# Side-chain changes in an antibody Fv against a Photobacterium aminopeptidase

The target was an aminopeptidase from Photobacterium, possibly a single domain of it.

Target sequence: MTAASETHFGVRELDNEQGCLHLQTPDFDYDSFADVAQALVTVLGASVVEKEANADLHIWLIDFEGCRMMLKGEHYSAAMWLELLSRDDSDTLAFLASWLNKLTQ

Starting Fv, numbered sequentially along each chain: VH: QVQLVQSGAEVKKPGASVKVSCKGSGYFSLSDTIHWVRQAPGQRLEWIGEIFPALLQIKYNQKFKGRVTLTVDISASTAYMELSSLRSEDTAVYYCARSNPRVPLDIWGQGTLVTVSS VL: DVVMTQSPLSLPVTPGEPASISCRSSQSLLDQYGYQYLNWYLQKPGQSPQLLIYGASNRASGVPDRFSGSGSGTDFTLKISRVEAEDVGVYYCMQFFQVPLTFGQGTKVEIK

A model of the two together, with the target as the first chain:
């Protein structure tokens, strides 16, 4: 419970055109994605519905307050983002951007 | 249905410390922020600080510089606020309140009167 | 610190009539994603504060639809379309854009 153990999540970019919220996260690789992703899910108060992985990506289906979306991670770039399943949920994604941006303050 | 139940009223002398507890009727989610707010007689509400267990983040109002400590015991669903070096100006009702991501400070405890008198 | 200024500070009302409370912040409470970091609370005599409006305009669960919030940036308004006897108490706006969180002075609504 020291300052050195802090986990940092934030917003890199909200891309409304593609329905993606690109995240600032701790570094991860293919094997450690699960730890970082689970920490994010806990911070959001979301739940994990399903987990998939292939050679290039981790894809978790998550549920935030009844809104399902994908949490994706690409290990080469250590990129992580939330991706809408429906454009009808764009307000939820914008809210999450606001909320995560607040955490970086 | 979540409720926050606080410890009972306290009477303290100047220079003493007080520790107020705030117990949730359900489990505290790690994503719930617990805030502490006080209200002196006839005064506006004044924020003391917050604790966010998911990230182990604690933020304090600098007005209370070095006198306040916030802690949480997740397994007991209980948050604590300790205020030290009490002064008569610290006489107030102390509230805990919960935020979740969508709805901030939506649930408040019943308040704990702390009276500081010589 | 963000200073929150309410007006009026005292608001005597006749039941059945509308009421309006203003809140001004010393800086904008709007973020780049469109969220407004302003809540309204009612503190009835002898009770804890209760949430009425969050995010400037969203009614909290269980709050009657006679309460509405509006405004943007630095200027916010709480409206009660038809005041009822149970609506008496002190109304507070609160900003949570930055720490420390700060409240307005309060507006005491009472039956005249």
């Amino acid at each position: 419970m020291t300052a050195a153990s802090e986990t940092h999540f934030g917003v890199r970019e909200l891309d409304n055109e593609q329905g993606c919220l690109h995240l600032q996260t701790p570094d991860f690789d293919y094997d450690s994605f699960a730890d970082v992703a689970q920490a994010l899910v806990t911070v959001l108060g979301a739940s994990v519905v399903e987990k998939e992985a292939n050679a290039d990506l981790h894809i978790w289906l998550i549920d935030f307050e009844g809104c399902r979306m994908m949490l994706k991670g690409e290990h080469y770039s250590a990129a992580m983002w939330l991706e809408l399943l429906s454009r009808d949920d764009s307000d939820t994604l914008a809210f999450l951007a606001s909320w995560l941006n607040k955490l970086t303050q | 249905q979540v409720q926050l139940v606080q410890s009972g009223a306290e009477v303290k002398k100047p220079g003493a410390s007080v520790k107020v507890s705030c117990k949730g009727s359900g489990y505290f989610s790690l994503s719930d922020t617990i805030h502490w707010v006080r209200q002196a007689p006839g005064q506006r509400l004044e924020w003391i600080g917050e604790i966010f267990p998911a990230l182990l983040q604690i933020k304090y109002n600098q007005k209370f510089k070095g006198r306040v400590t916030l802690t949480v015991d997740i397994s007991a669903s209980t948050a604590y606020m300790e205020l030290s070096s009490l002064r008569s100006e610290d006489t107030a009702v102390y509230y805990c309140a919960r935020s979740n991501p969508r709805v901030p400070l939506d649930i408040w405890g019943q308040g704990t009167l702390v009276t500081v008198s010589s | 610190d963000v200073v929150m200024t309410q007006s009026p500070l005292s608001l005597p009302v006749t039941p059945g009539e509308p009421a309006s409370i203003s809140c001004r912040s010393s800086q904008s409470l709007l973020d780049q994603y469109g969220y407004q970091y302003l809540n309204w609370y009612l503190q009835k005599p002898g009770q804890s504060p209760q949430l009425l409006i969050y995010g400037a305009s969203n009614r909290a669960s269980g709050v009657p639809d006679r309460f509405s919030g509006s405004g943007s940036g630095t200027d916010f308004t709480l409206k009660i379309s038809r005041v009822e006897a149970e609506d008496v108490g002190v109304y507070y706006c609160m900003q949570f854009f930055q720490v420390p969180l700060t409240f307005g002075q309060g507006t005491k609504v009472e039956i005249k």

Every structure and every verdict on binding below came from computational prediction, not from measurement.

## 1. Heavy A54R

The heavy A54R mutant ranked far worse than the starting design, which remained the incumbent. In CDR-H2, alanine had packed against target V43, whereas arginine only grazed target T42 and V43. Heavy L30 also lost its contact with T42, and heavy F52 and L55 lost theirs with V43. The long, charged side chain probably disrupted a snug, largely nonpolar patch.

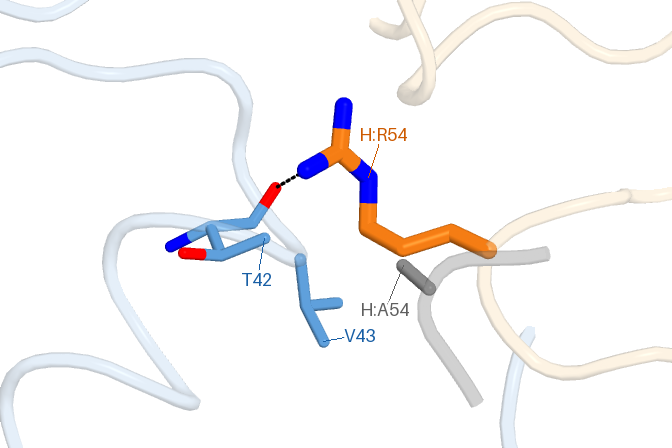
Heavy A54R beside target T42 and V43, with the old side chain gray, the new one orange and target residues blue. Here and below, any dashes link polar atoms that lie close in one sampled model; a bond that most other predictions lack is treated as absent in the text.

## 2. Heavy Q57W

Heavy Q57W underperformed the incumbent in silico. Tryptophan lay against target L103, which this CDR-H2 glutamine had scarcely reached, but heavy A54 lost its packing on target V43. The large ring may have made its contact at the expense of the loop's fit.

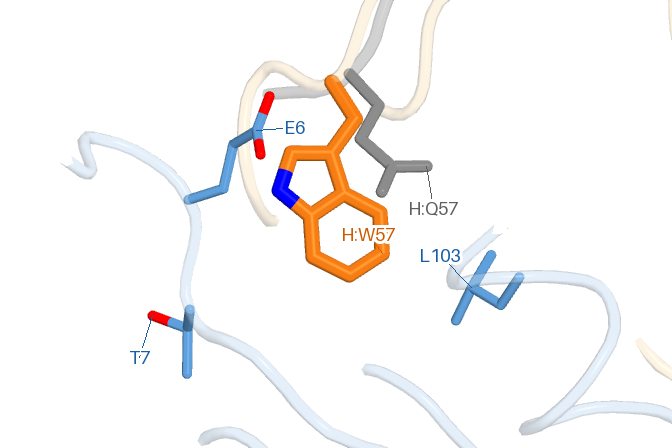
Heavy Q57W with target E6, T7 and L103.

## 3. Heavy L55E, light F96V and light F97T

Combining heavy L55E, light F96V and light F97T left the ranking about level, and the incumbent stayed. Heavy E55 kept its contact with target V43 and traded packing on T7 for a hydrogen bond to the target F9 backbone. In CDR-L3, light V96 retained a backbone hydrogen bond to target K102, while light T97 lost one. Light Y35 gained contacts with target D91, A94 and S98, so gains and losses may have cancelled.

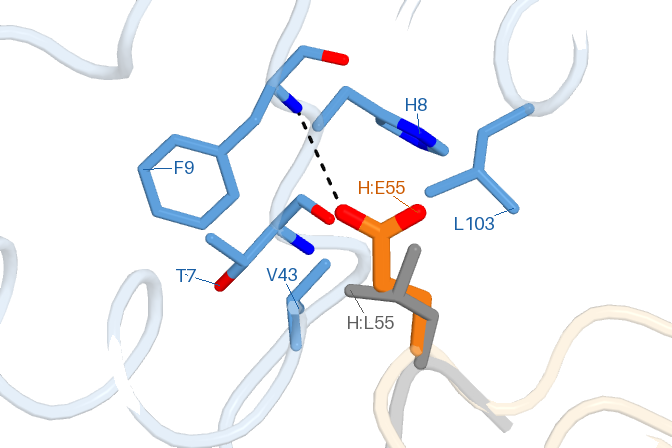
Heavy L55E with target T7, H8, F9, V43 and L103.

## 4. Light Y33L

With light Y33L, the design ranked far worse. This CDR-L1 tyrosine had spanned target L14, on a strand, and A97, S98 and N101, on a helix. Leucine reached the first three but lost N101, suggesting that a broad, flat ring suited this surface better than a branched aliphatic group.

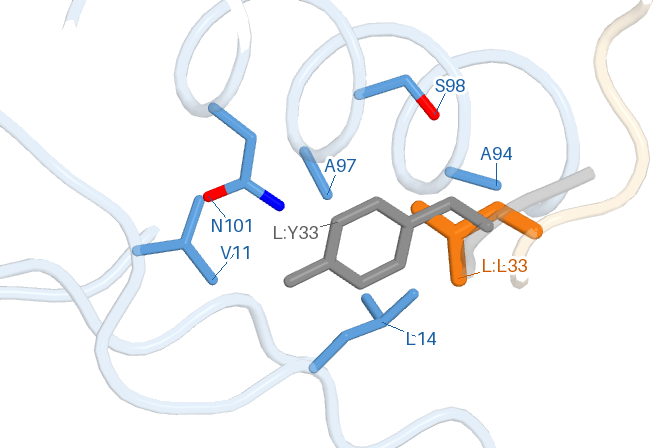
Light Y33L among target V11, L14, A94, A97, S98 and N101.

## 5. Light D31S

Light D31S, also in CDR-L1, ranked worse than the incumbent. Both aspartate and serine hydrogen-bonded to target S98, so the local contact did not explain the decline. Although some packing appeared elsewhere, heavy F52, A54 and L55 all lost their hold on target V43, hinting at a shift in how the Fv sat.

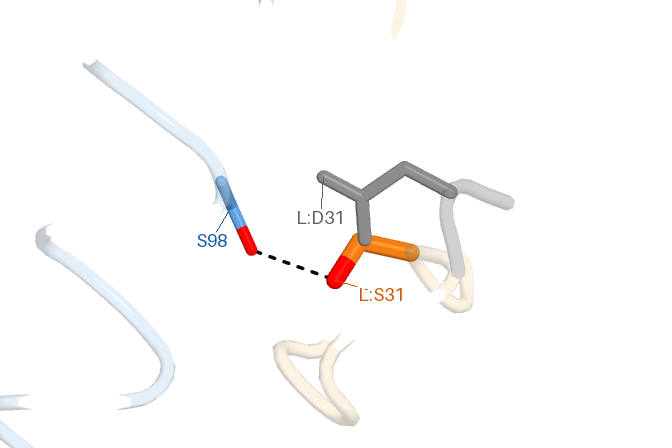
Light D31S beside target S98.

## 6. Light L101Y

Light L101Y outperformed the starting design in silico and became the incumbent. Leucine at this CDR-L3 position had made no consistent target contact, but tyrosine, longer and tipped with a hydroxyl, hydrogen-bonded to target K102. Light F96 also gained packing on that lysine, and light Y33 on target V11. These additions apparently outweighed losing the light F97 bond to K102 and the heavy P101 contact with target F95.

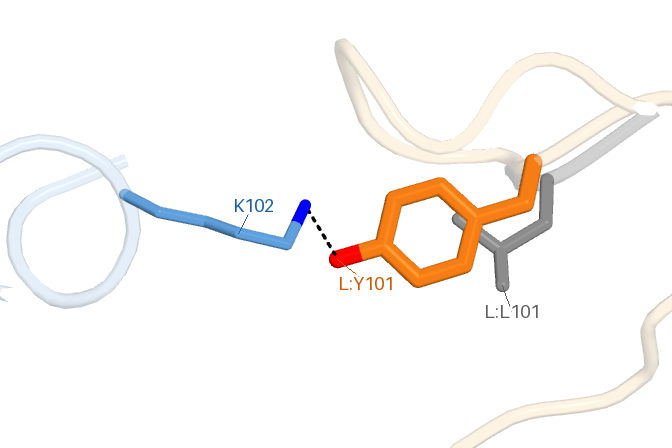
Light L101Y beside target K102.

## 7. Light Y101P

A further change there, light Y101P, ranked worse, so tyrosine was kept. Proline has no polar side-chain group, and the hydrogen bond to target K102 vanished along with the packing of light F96 on it. New CDR-H3 contacts with target F64, T92 and F95 seemingly did not compensate.

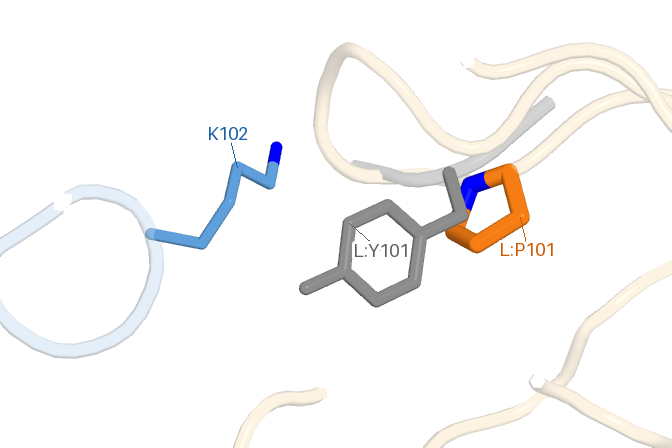
Light Y101P beside target K102.

## 8. Heavy F52V

Heavy F52V underperformed by a wide margin in silico. The CDR-H2 phenylalanine had bridged target V43, W99 and L103, a hydrophobic cluster presented by helices. Valine made no stable contact with the target. Though also nonpolar, it was probably too short to fill the site.

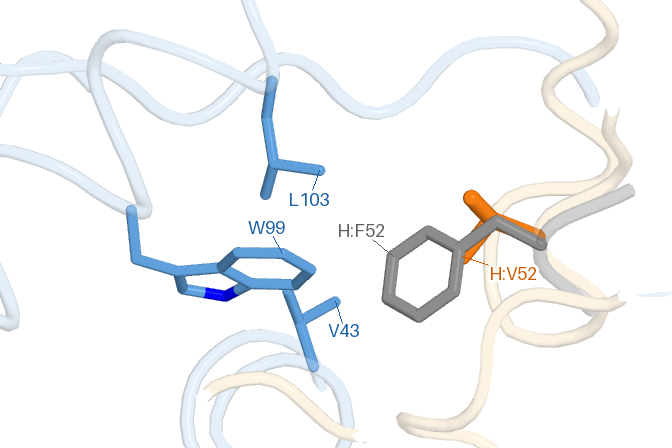
Heavy F52V with target V43, W99 and L103.

## 9. Heavy N100T

The heavy N100T mutant ranked better and replaced the incumbent, carrying light L101Y with it. Neither asparagine nor threonine at this CDR-H3 position consistently touched the target, so the contacts offered no explanation. An effect of the β-branched threonine on loop shape was one possibility.

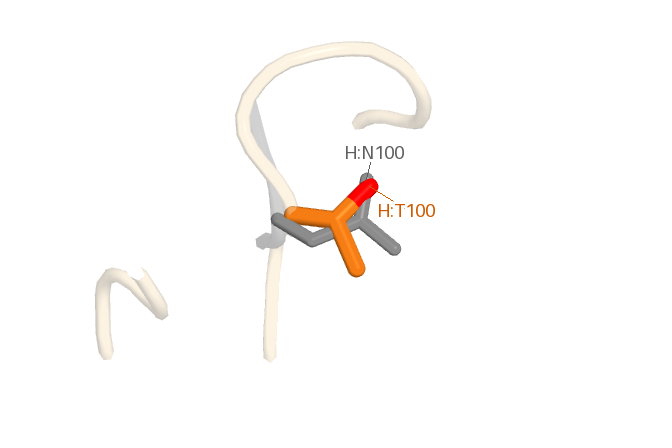
Heavy N100T, with no target residue near enough to be drawn.

## 10. Heavy A54V

Heavy A54V ranked worse than the new incumbent. Valine still packed against target V43, but heavy F52 no longer did, and heavy K59 lost a hydrogen bond to the target K102 backbone. CDR-H3 gained contacts with target F64 and T92. Taken with heavy A54R, the result suggested that even modest extra bulk here unsettled neighboring residues.

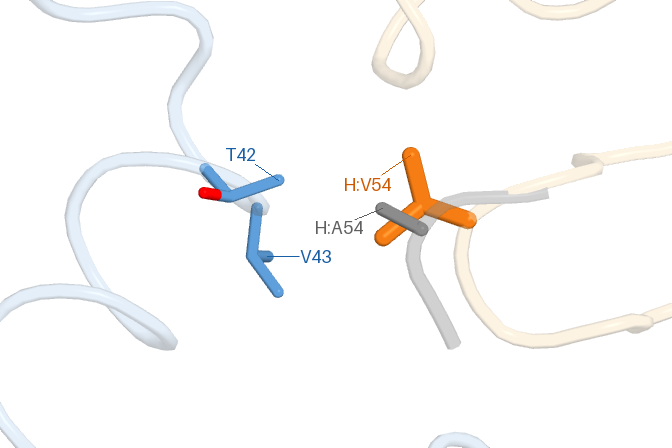
Heavy A54V beside target T42 and V43.

## 11. Heavy P53L, light F96D and light F97M

Together, heavy P53L, light F96D and light F97M outperformed the incumbent in silico, and all three were carried forward. Light D96 kept the backbone hydrogen bond to target K102 and added a salt bridge, while light Y101 lost its hydrogen bond to that lysine. Light M97 gave up a backbone bond to target Q105, and heavy position 53 had no lasting target contact before or after. Charge pairing was a plausible source of the gain, but none of these changes was tested alone.

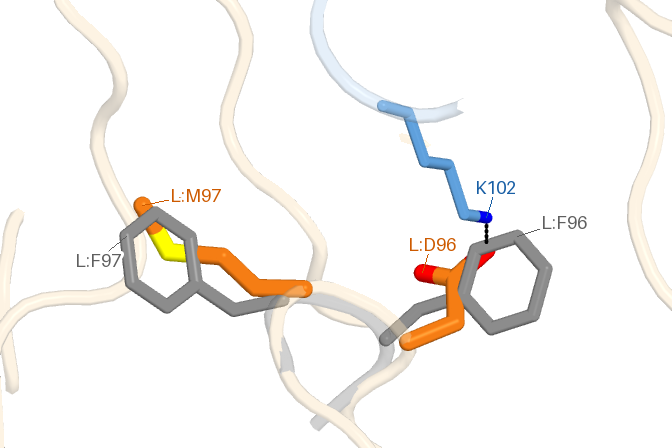
Light F96D and light F97M with target K102.

## 12. Heavy F52H, light Q32F and light Y101Q

The mutant bearing heavy F52H, light Q32F and light Y101Q ranked far worse. Histidine, smaller and more polar than phenylalanine, merely brushed target V43, W99 and L103, and heavy A54 lost its packing on V43. Light Q101 hardly reached target K102, where tyrosine had packed, and light F32 lost a marginal contact with target N101. Weaker coverage of the hydrophobic cluster echoed mutant 8, although the blame could not be apportioned.

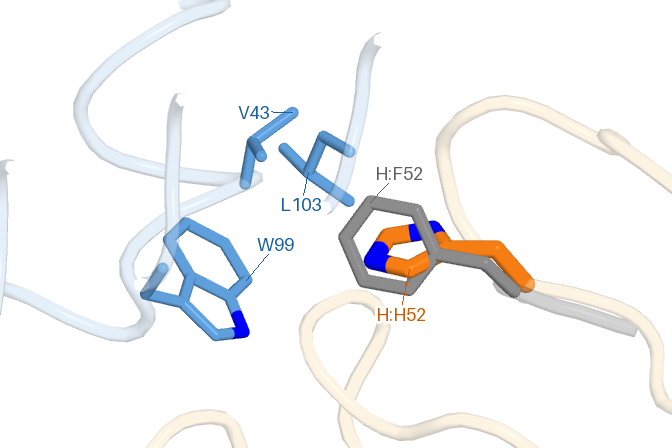
Heavy F52H with target V43, W99 and L103.

## 13. Light Y33F

Light Y33F roughly tied with the incumbent and was not adopted. Phenylalanine preserved the packing on target L14, A97, S98 and N101 and added V11. Set against the leucine of mutant 4, this implied that the aromatic ring mattered and the hydroxyl was dispensable.

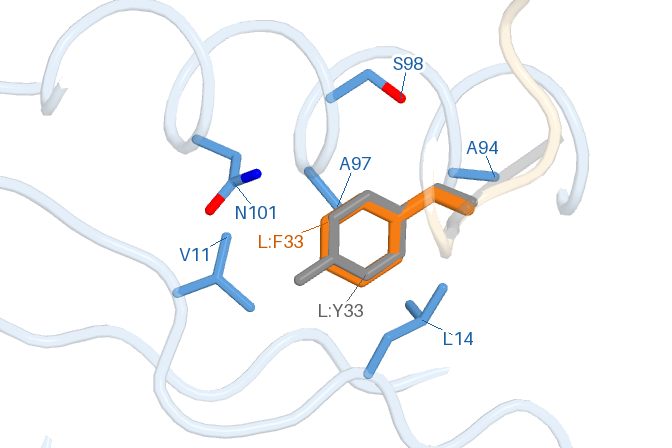
Light Y33F among target V11, L14, A94, A97, S98 and N101.

## 14. Heavy S31R, heavy F52V and light D96P

Heavy S31R, heavy F52V and light D96P jointly ranked far worse. In CDR-H1, arginine pressed against target G45, which serine had only skimmed. Heavy V52 held target L103 but lost V43 and W99. Light P96 kept the backbone bond to target K102 without the salt bridge, while light Y37 and Y101 gained interactions with that lysine. Heavy F52V had been very costly alone, so the effects of the other two changes remained unclear.

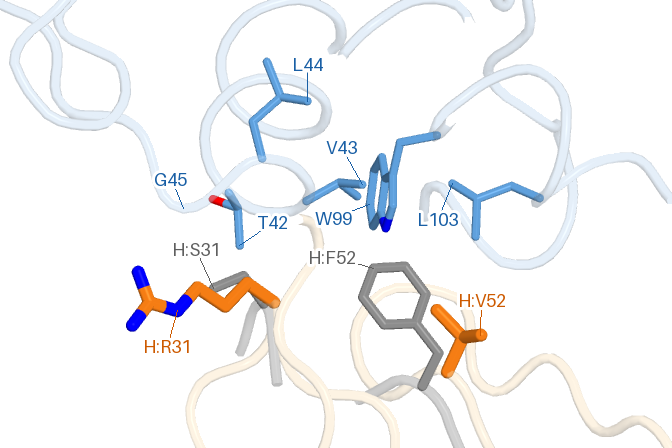
Heavy F52V and heavy S31R with target T42, V43, L44, G45, W99 and L103.

## 15. Heavy S31L

In silico, heavy S31L greatly underperformed the incumbent. Leucine packed against target G45, replacing serine's faint contacts with T42 and G45. However, heavy L30 came away from target T42, and heavy F52 and A54 from target V43. A larger residue at this edge probably pushed its neighbors off their packing sites.

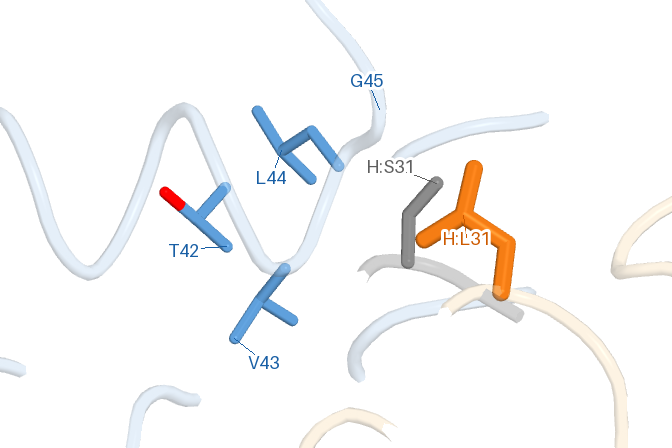
Heavy S31L beside target T42, V43, L44 and G45.

## 16. Heavy K59Q

Heavy K59Q made little difference to the ranking, and lysine was retained. The CDR-H2 lysine had hydrogen-bonded to the target K102 backbone, whereas glutamine made only glancing contact with target Q105. That bond appeared to contribute little, as is common when water can satisfy the same groups.

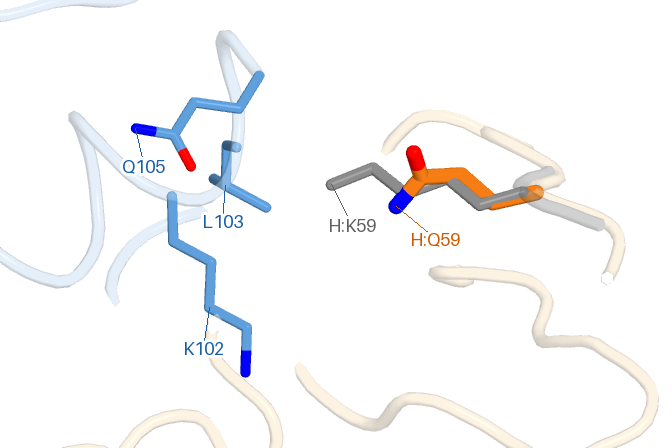
Heavy K59Q with target K102, L103 and Q105.

## 17. Heavy A54W, heavy Q57W and light D96E

With heavy A54W, heavy Q57W and light D96E, the design ranked far worse. Heavy W54 spread over target A39, T42 and V43, but heavy F52 and L55 lost their packing on V43. Heavy W57 exchanged a hydrogen bond to the target L103 backbone for packing on that residue. Light E96 preserved both interactions with target K102, and light Y37 and Y101 added others. Given mutants 1, 2 and 10, crowding in CDR-H2 was the likeliest cause, though this mutant did not isolate it.

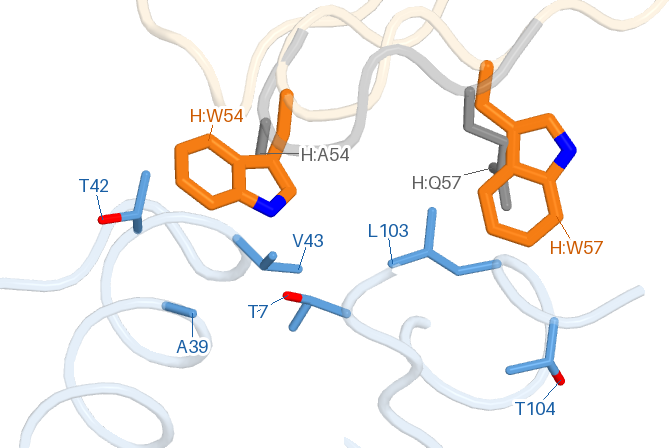
Heavy A54W and heavy Q57W with target T7, A39, T42, V43, L103 and T104.

## The best design and what the target favored

Mutant 11 was the best design overall. It carried heavy P53L and N100T with light F96D, F97M and L101Y, ranked far better than the start, and had a confidently predicted interface.

Its sequence: VH: QVQLVQSGAEVKKPGASVKVSCKGSGYFSLSDTIHWVRQAPGQRLEWIGEIFLALLQIKYNQKFKGRVTLTVDISASTAYMELSSLRSEDTAVYYCARSTPRVPLDIWGQGTLVTVSS VL: DVVMTQSPLSLPVTPGEPASISCRSSQSLLDQYGYQYLNWYLQKPGQSPQLLIYGASNRASGVPDRFSGSGSGTDFTLKISRVEAEDVGVYYCMQDMQVPYTFGQGTKVEIK

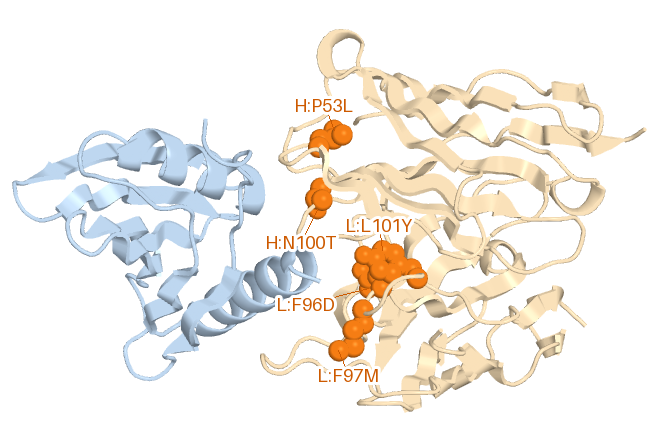
The whole final complex, with the target pale blue, the binder pale orange and side chains that differ from the start as orange spheres.

The predictions favored a binder that engaged three sites. At the hydrophobic cluster of target V43, W99 and L103, they preferred phenylalanine at heavy 52 beside a small alanine at heavy 54. Across target L14, A97, S98 and N101, they called for an aromatic ring at light 33, either tyrosine or phenylalanine, with aspartate preferred to serine at light 31. Around target K102, they favored tyrosine at light 101 and, as part of a combined change, a salt-bridging aspartate at light 96.

Threonine at heavy 100 helped without a steady target contact. Heavy R102 formed a salt bridge with target E65 and packed against F95, but was never varied.

The changes to avoid, by these predictions, were replacing the rings at heavy 52 and light 33 with aliphatic side chains, and adding bulk at heavy 31, 54 or 57. Larger residues at those three positions often made contacts of their own, yet repeatedly came with a loss of the existing packing around target V43.